User: The target is the NrS-1 polymerase-like HBD domain-containing protein from a Poribacteria bacterium.

Target sequence: MKRKTKTTNFDDTKLLDIAMKDDKFSSLWFGGWESNSDSFNTDYPTQFVAELALCKKLAFYWGKDFDAIDRMFQRSGLYCGKWDEQKHKNRTIKQAIKDTEFTYQDGL

Starting binder: QERILESPEFREGLRLLDAMAEEIARKGGGKLTPEQSRVFKRIIRRFSGNLEASDALVQPVRRLRRAMRAAA

Predicted structure:
Amino acid sequence: MKRKTKTTNFDDTKLLDIAMKDDKFSSLWFGGWESNSDSFNTDYPTQFVAELALCKKLAFYWGKDFDAIDRMFQRSGLYCGKWDEQKHKNRTIKQAIKDTEFTYQDGL
Amino acid sequence: QERILESPEFREGLRLLDAMAEEIARKGGGKLTPEQSRVFKRIIRRFSGNLEASDALVQPVRRLRRAMRAAA
Repeated sequence: MKRKTKTTNFDDTKLLDIAMKDDKFSSLWFGGWESNSDSFNTDYPTQFVAELALCKKLAFYWGKDFDAIDRMFQRSGLYCGKWDEQKHKNRTIKQAIKDTEFTYQDGL
Repeated sequence: QERILESPEFREGLRLLDAMAEEIARKGGGKLTPEQSRVFKRIIRRFSGNLEASDALVQPVRRLRRAMRAAA
């Protein structure tokens, strides 16, 4: 009797693999907002703009789900202590959801 | 049992990222050379789609970015 399947968060693992093929997502994920970083394919002017851009990508791939966006953002290279401020994360995630018209899963 | 973190290729990737960060820090910051940039992009493209490898790459890449900014 074997019921011990190695259950990963299947949606997170699959969605991350999909999203990482998007060069802008992967650059944002590893914190590529800084202007002196020629190795990263982004030109976001501030950390706030980069955070919003990553949250929009998360809303596209993971859906307009506040908790999923927050969970995945915390795993990213943009995460820092400022994100733990409830007002800051609420504002950023809500704006990203508002700016997202269609999601990846809508086109399935 | 996850084995990507133990693979020789991934461990070498981590060493290369740390070596880049150390070299740039010794120079007082700055941009990656073209060769360093190619190596960095290859590591990211090869490993970043795996959830555990992505987690393991976050801090090394953050250290590299911090070293690069030291000149700014």

All structures here are predicted, and every verdict on binding is computed from them rather than measured.

Binder L51, in helix 4, rests against target R75. Is the L51→V variant an upgrade or a downgrade?

Reply: A large predicted downgrade. The complex can no longer be modelled reliably. Valine is shorter and branches near the backbone, so it probably cannot reach the surface that leucine covers.

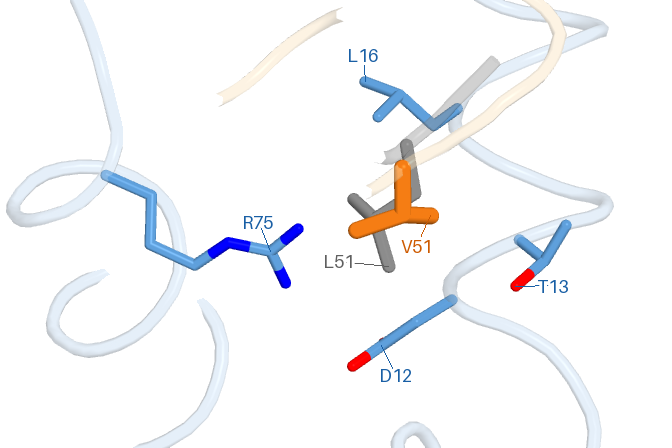
L51→V beside target D12, T13, L16 and R75, with the old side chain gray, the new one orange and target residues blue. Each close-up shows one of several predicted models, with close polar atoms joined by dashes; a bond that most other predictions lack is treated as absent in the text.

User: Binder D55, also in helix 4, forms a salt bridge with target R75. What is the expected affinity change for D55→Q?

Reply: A predicted decrease, with no dependable placement of the binder. Glutamine can hydrogen-bond but lacks the negative charge that likely holds this arginine.

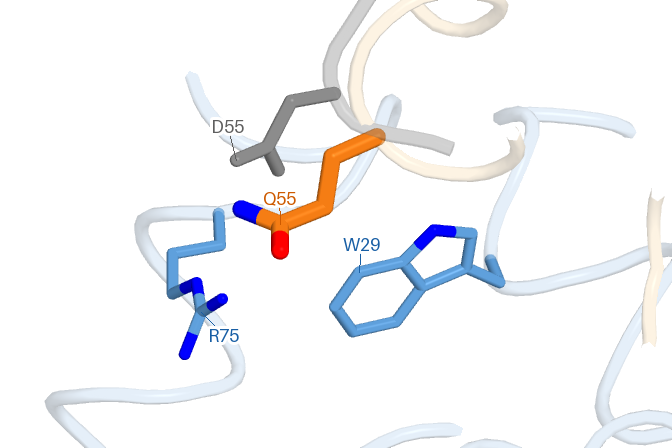
D55→Q with target W29 and R75.

User: In helix 3, binder I44 lies against target F30. After I44→Y, does the binder attach better?

Reply: No, it is predicted to attach far less well, and its position becomes uncertain. A bulky ring with a polar tip may not fit where isoleucine meets the phenylalanine.

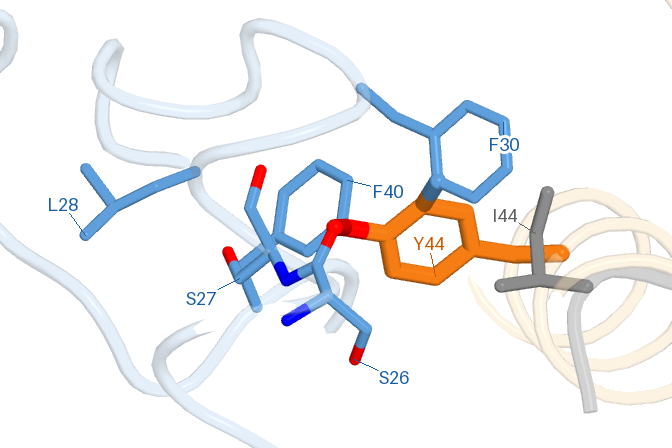
I44→Y with target S26, S27, L28, F30 and F40.

User: Binder R62, in helix 4, hydrogen-bonds to the backbone of target G77 and Y79. Predict the effect of R62→K on complex formation.

Reply: Complex formation is predicted to be about the same. Lysine leans on target G77 without those hydrogen bonds, so they seem dispensable in this pose. The starting binder remains the best design so far.

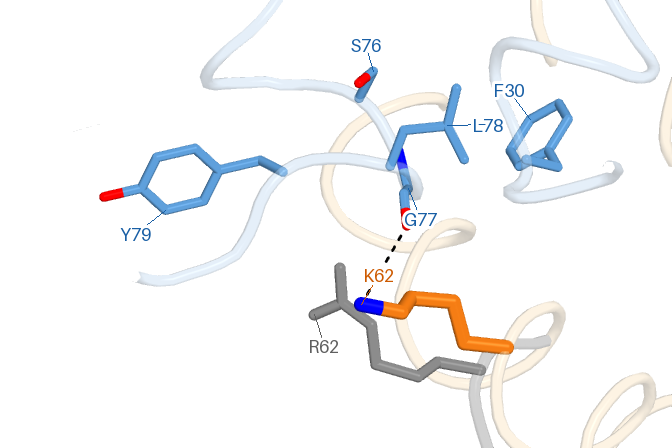
R62→K with target F30, S76, G77, L78 and Y79.

User: Binder K41, in helix 3, only grazes target S39. Is K41→R a favourable change?

Reply: No, it is predicted to be unfavourable, and no trustworthy pose emerges. The charge is unchanged, so arginine's larger head may be the trouble, though such a faint original contact explains little.

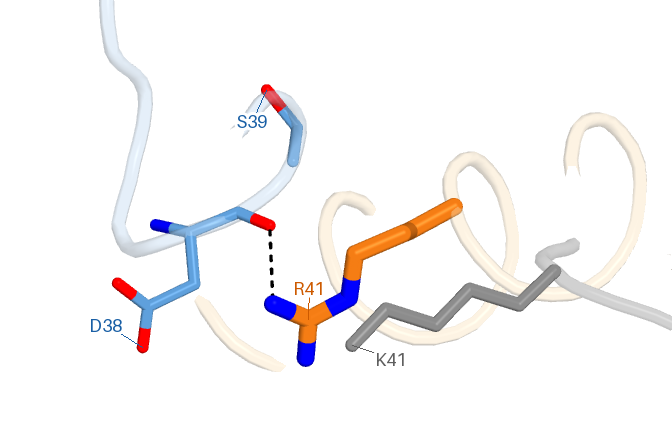
K41→R with target D38 and S39.

User: Binder R69, late in helix 4, makes a salt bridge with target E34. True or false: with R69→Y, the binder no longer binds as well as the best design so far.

Reply: True, it is predicted to bind less well, and how it docks is unclear. Tyrosine cannot offer the glutamate a positive charge, and its rigid ring may suit this polar loop poorly.

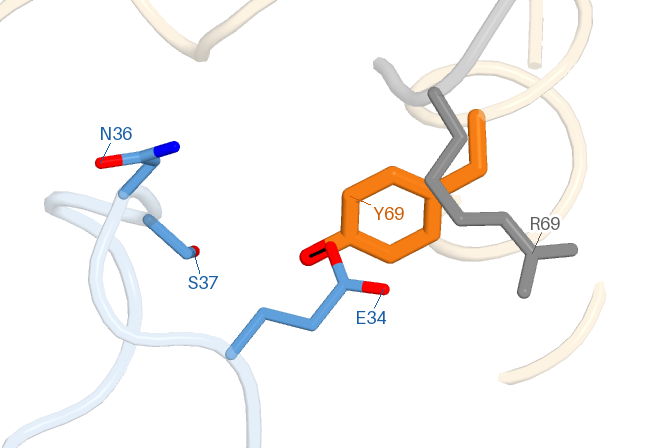
R69→Y with target E34, N36 and S37.

User: Binder G49, in the loop before helix 4, just brushes target L16, D17 and M20. Is G49→H an upgrade or a downgrade?

Reply: A predicted downgrade, leaving the binding arrangement unresolved. The loop may pass too close to the target helix for a ring, or need a backbone shape that glycine adopts more easily.

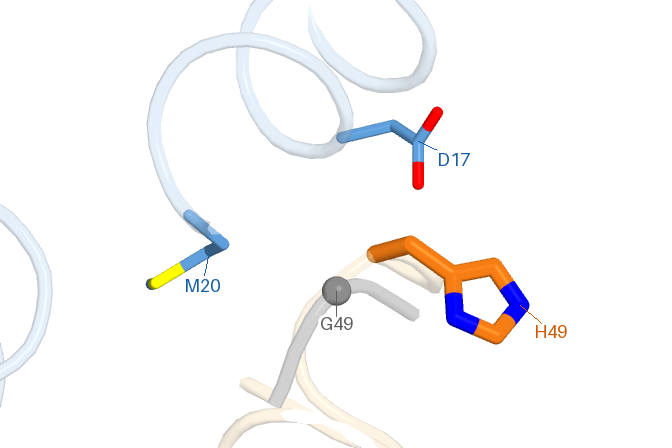
G49→H with target D17 and M20.

User: Binder L57, in helix 4, sits against target F30. How is affinity expected to change with L57→V?

Reply: A decrease is predicted, and the binder finds no convincing placement. Valine is still hydrophobic, but it probably falls short of the ring and is less comfortable in a helix.

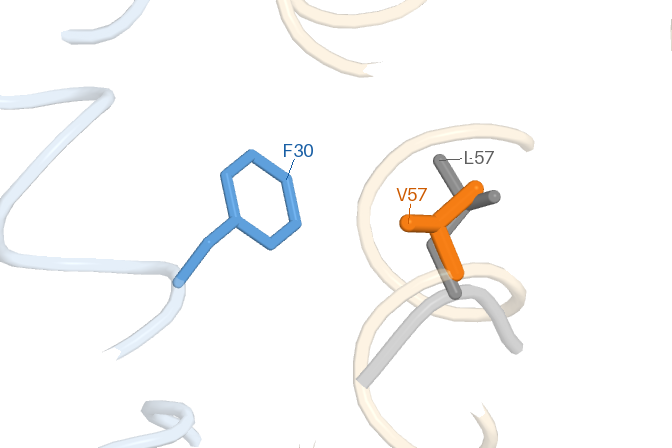
L57→V with target F30.

User: Binder R65, in helix 4, lies against target G31, G32 and F40 and hydrogen-bonds to the G31 backbone. Does the R65→K variant attach better?

Reply: No, it is predicted to attach less well, with the pose left in doubt. Charge alone appears insufficient. Arginine's flat head can both lie along a loop and donate several hydrogen bonds, which lysine imitates poorly.

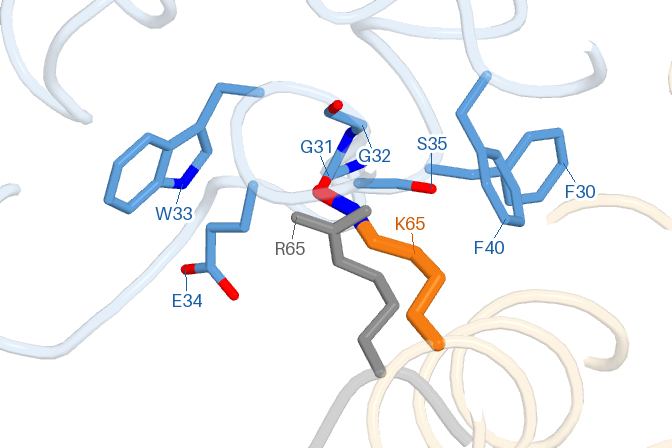
R65→K with target F30, G31, G32, W33, E34, S35 and F40.

User: Binder S48, in the loop before helix 4, contacts target M20 and F30. What does S48→G do to complex formation?

Reply: Complex formation is predicted to be strongly favoured, making this the best design so far. Glycine only skims target L16, M20 and F30, but the pose shifts and binder G49 gains a backbone-to-backbone hydrogen bond with target D17. Binder F40 and R65 pick up target W33, while binder F40 and V61 leave target F40. Removing the side chain probably lets the loop settle closer.

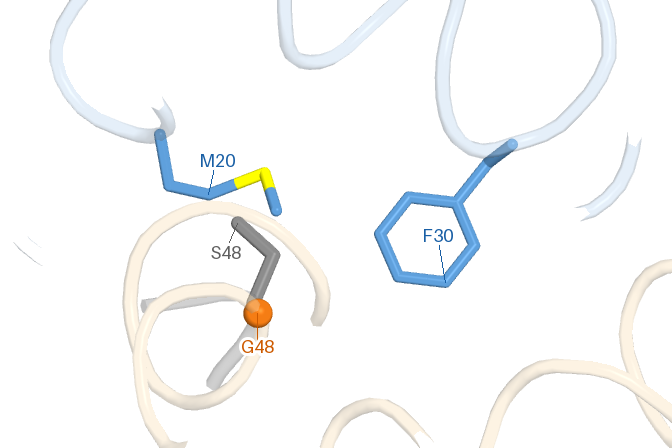
S48→G with target M20 and F30.

User: With S48→G carried forward, binder R62 hydrogen-bonds to the backbone of target Y79. Is R62→K favourable here?

Reply: No, the prediction is unfavourable. Lysine keeps that bond and touches target G77, but binder R65 loses target W33. The same substitution was neutral earlier, so its cost seems to depend on the pose and may be indirect.

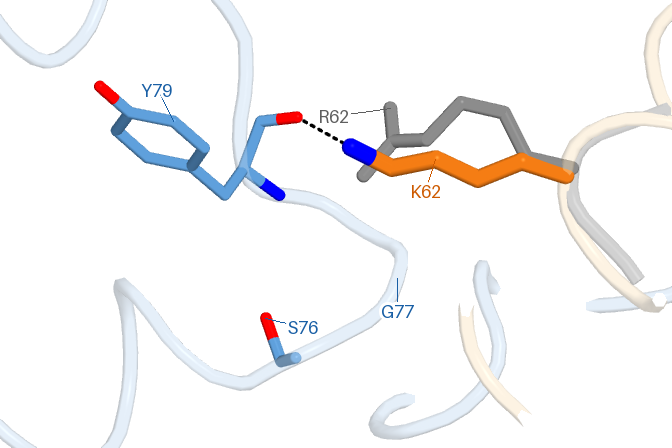
R62→K with target S76, G77 and Y79.

User: Binder G48 has only glancing contact with target L16, M20 and F30. True or false: G48→A binds less well than the best design so far.

Reply: True, weaker binding is predicted. Alanine presses on target M20 and F30 as serine did, and binder F40 swaps target W33 for target F40 again. Since both alanine and serine trail glycine, even a small side chain seems to hinder this loop's fit.

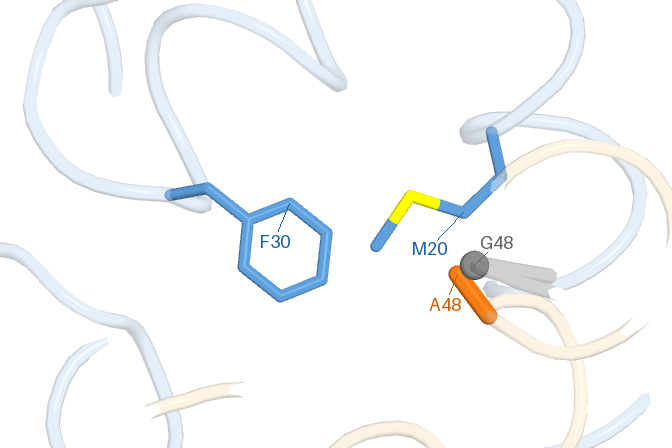
G48→A with target M20 and F30.

User: Binder L64, in helix 4, rests on target W33 in the best design so far. Is L64→E an upgrade or a downgrade?

Reply: A predicted downgrade. Glutamate makes no lasting target contact, and the binder shifts. Binder F40 moves from target W33 to F30, and binder V58 gains target F30 and G77, but the hydrogen bonds to target D17 and Y79 disappear. A negative charge is likely a poor replacement for a hydrophobic contact, especially near an acidic target loop.

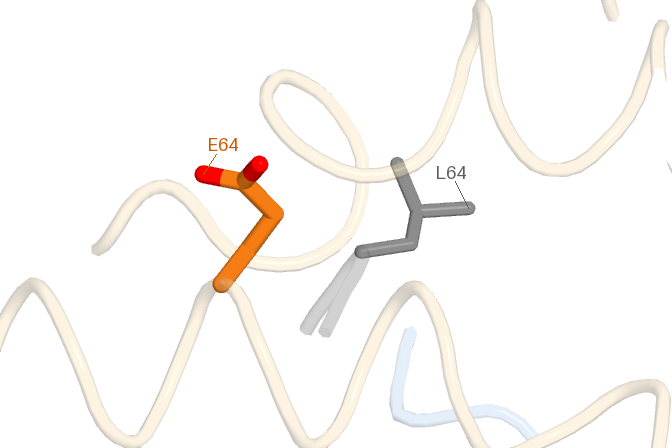
L64→E, with the earlier binder laid onto the new pose.

User: Binder I44 still lies against target F30. What affinity change is expected for I44→T?

Reply: A large predicted decrease. Threonine still touches target F30, but the pose moves and binder F40 and R65 both lose target W33. With tyrosine also faring badly, this site appears to need a medium-sized, fully nonpolar side chain.

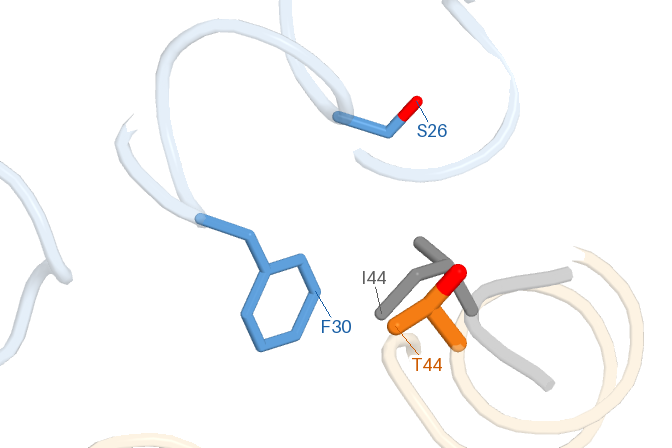
I44→T with target S26 and F30.

User: Binder K41 now contacts target S35. After K41→T, does the binder attach better?

Reply: Yes, it is predicted to attach better, and this becomes the best design so far. Threonine hydrogen-bonds to target S39 and nestles against target F40. In the shifted pose, binder F40 and I44 also reach target F40, and binder V58 meets target F30. Binder F40 and R65 give up target W33, so that contact is evidently not essential. A short side chain with both a hydroxyl and a methyl seems to suit this loop better than long lysine or arginine.

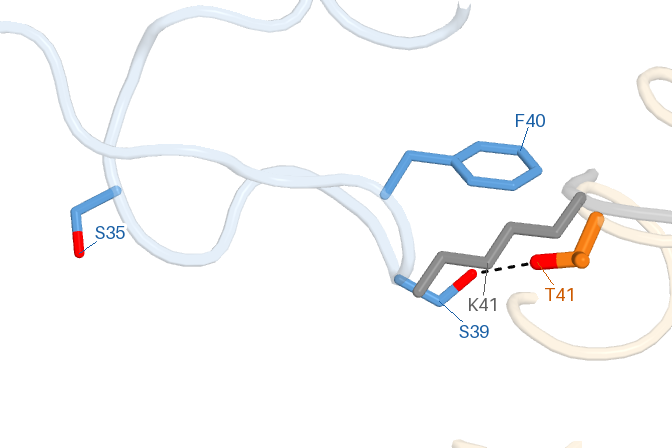
K41→T with target S35, S39 and F40.

User: The binder now carries S48→G/K41→T. Its K31, in a loop, touches target N36. How does K31→R affect complex formation?

Reply: Complex formation is predicted to be essentially unaffected, so lysine stays. Arginine touches target N36 too, suggesting either long, positive side chain will do. Binder R69 loses its salt bridge to target E34 at no evident net cost, so that bridge may not be the whole explanation for R69→Y.

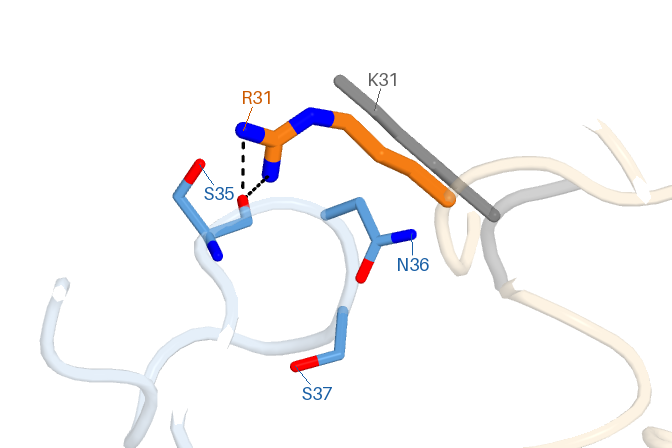
K31→R with target S35, N36 and S37.

User: In this design, binder R62 still hydrogen-bonds to the backbone of target Y79. Is R62→K a favourable change?

Reply: No, it is predicted to be unfavourable. Lysine again keeps that bond and touches target G77. Elsewhere, binder T41 loses its hydrogen bond to target S39, binder I44 leaves target F40, and binder R65 loses its bond to the target F30 backbone. Arginine may help steady the wider interface in this pose, though the local contacts do not show how.

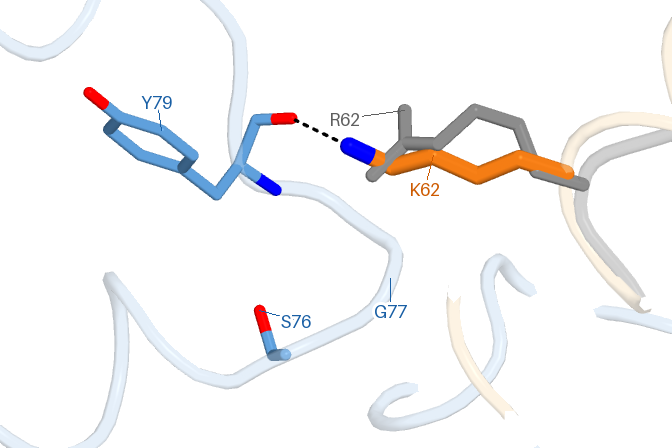
R62→K with target S76, G77 and Y79.

User: Which design is best overall, and what does this target want from a binder?

Reply: The best is S48→G/K41→T, predicted to bind far better than the starting binder and with a confidently modelled interface.

Final binder: QERILESPEFREGLRLLDAMAEEIARKGGGKLTPEQSRVFTRIIRRFGGNLEASDALVQPVRRLRRAMRAAA

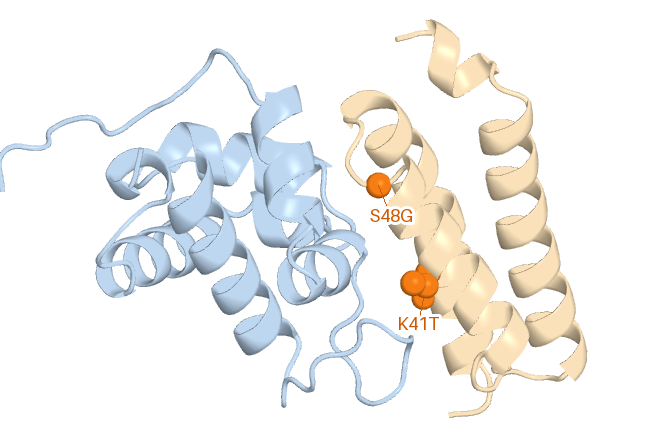
The whole final complex, with the target pale blue, the binder pale orange and the side chains that differ from the start as orange spheres.

The predictions favor a hydrophobic centre around target F30, covered by binder I44, L57, V58 and V61. Binder F40, T41 and I44 extend it over target F40, and binder L51 covers target L16 and R75. Shape matters, with isoleucine preferred at binder position 44 and leucine at 51 and 57.

They favor glycine at binder positions 48 and 49, where the backbone of the loop hydrogen-bonds to target D17, and compact threonine at 41, facing target S39.

Around that centre they favor matched polar partners. Binder D55 pairs with target R75, binder R45 with target D23, and binder R69 with target E34. Binder S54 hydrogen-bonds to target W29, and binder R62 to the target Y79 backbone. Binder R65 engages the backbone of target F30 and G31, along with S37 and D38. Binder positions 45 and 54 were never varied, so their importance is untested, while 31 accepts lysine or arginine.

In the binder, the predictions advise against adding side chains at 48 or 49, shortening the leucines at 51 or 57, and placing tyrosine or threonine at 44. They also disfavor removing the charge at 55, long basic residues at 41, glutamate at 64, tyrosine at 69, and treating lysine as a stand-in for arginine at 62 or 65.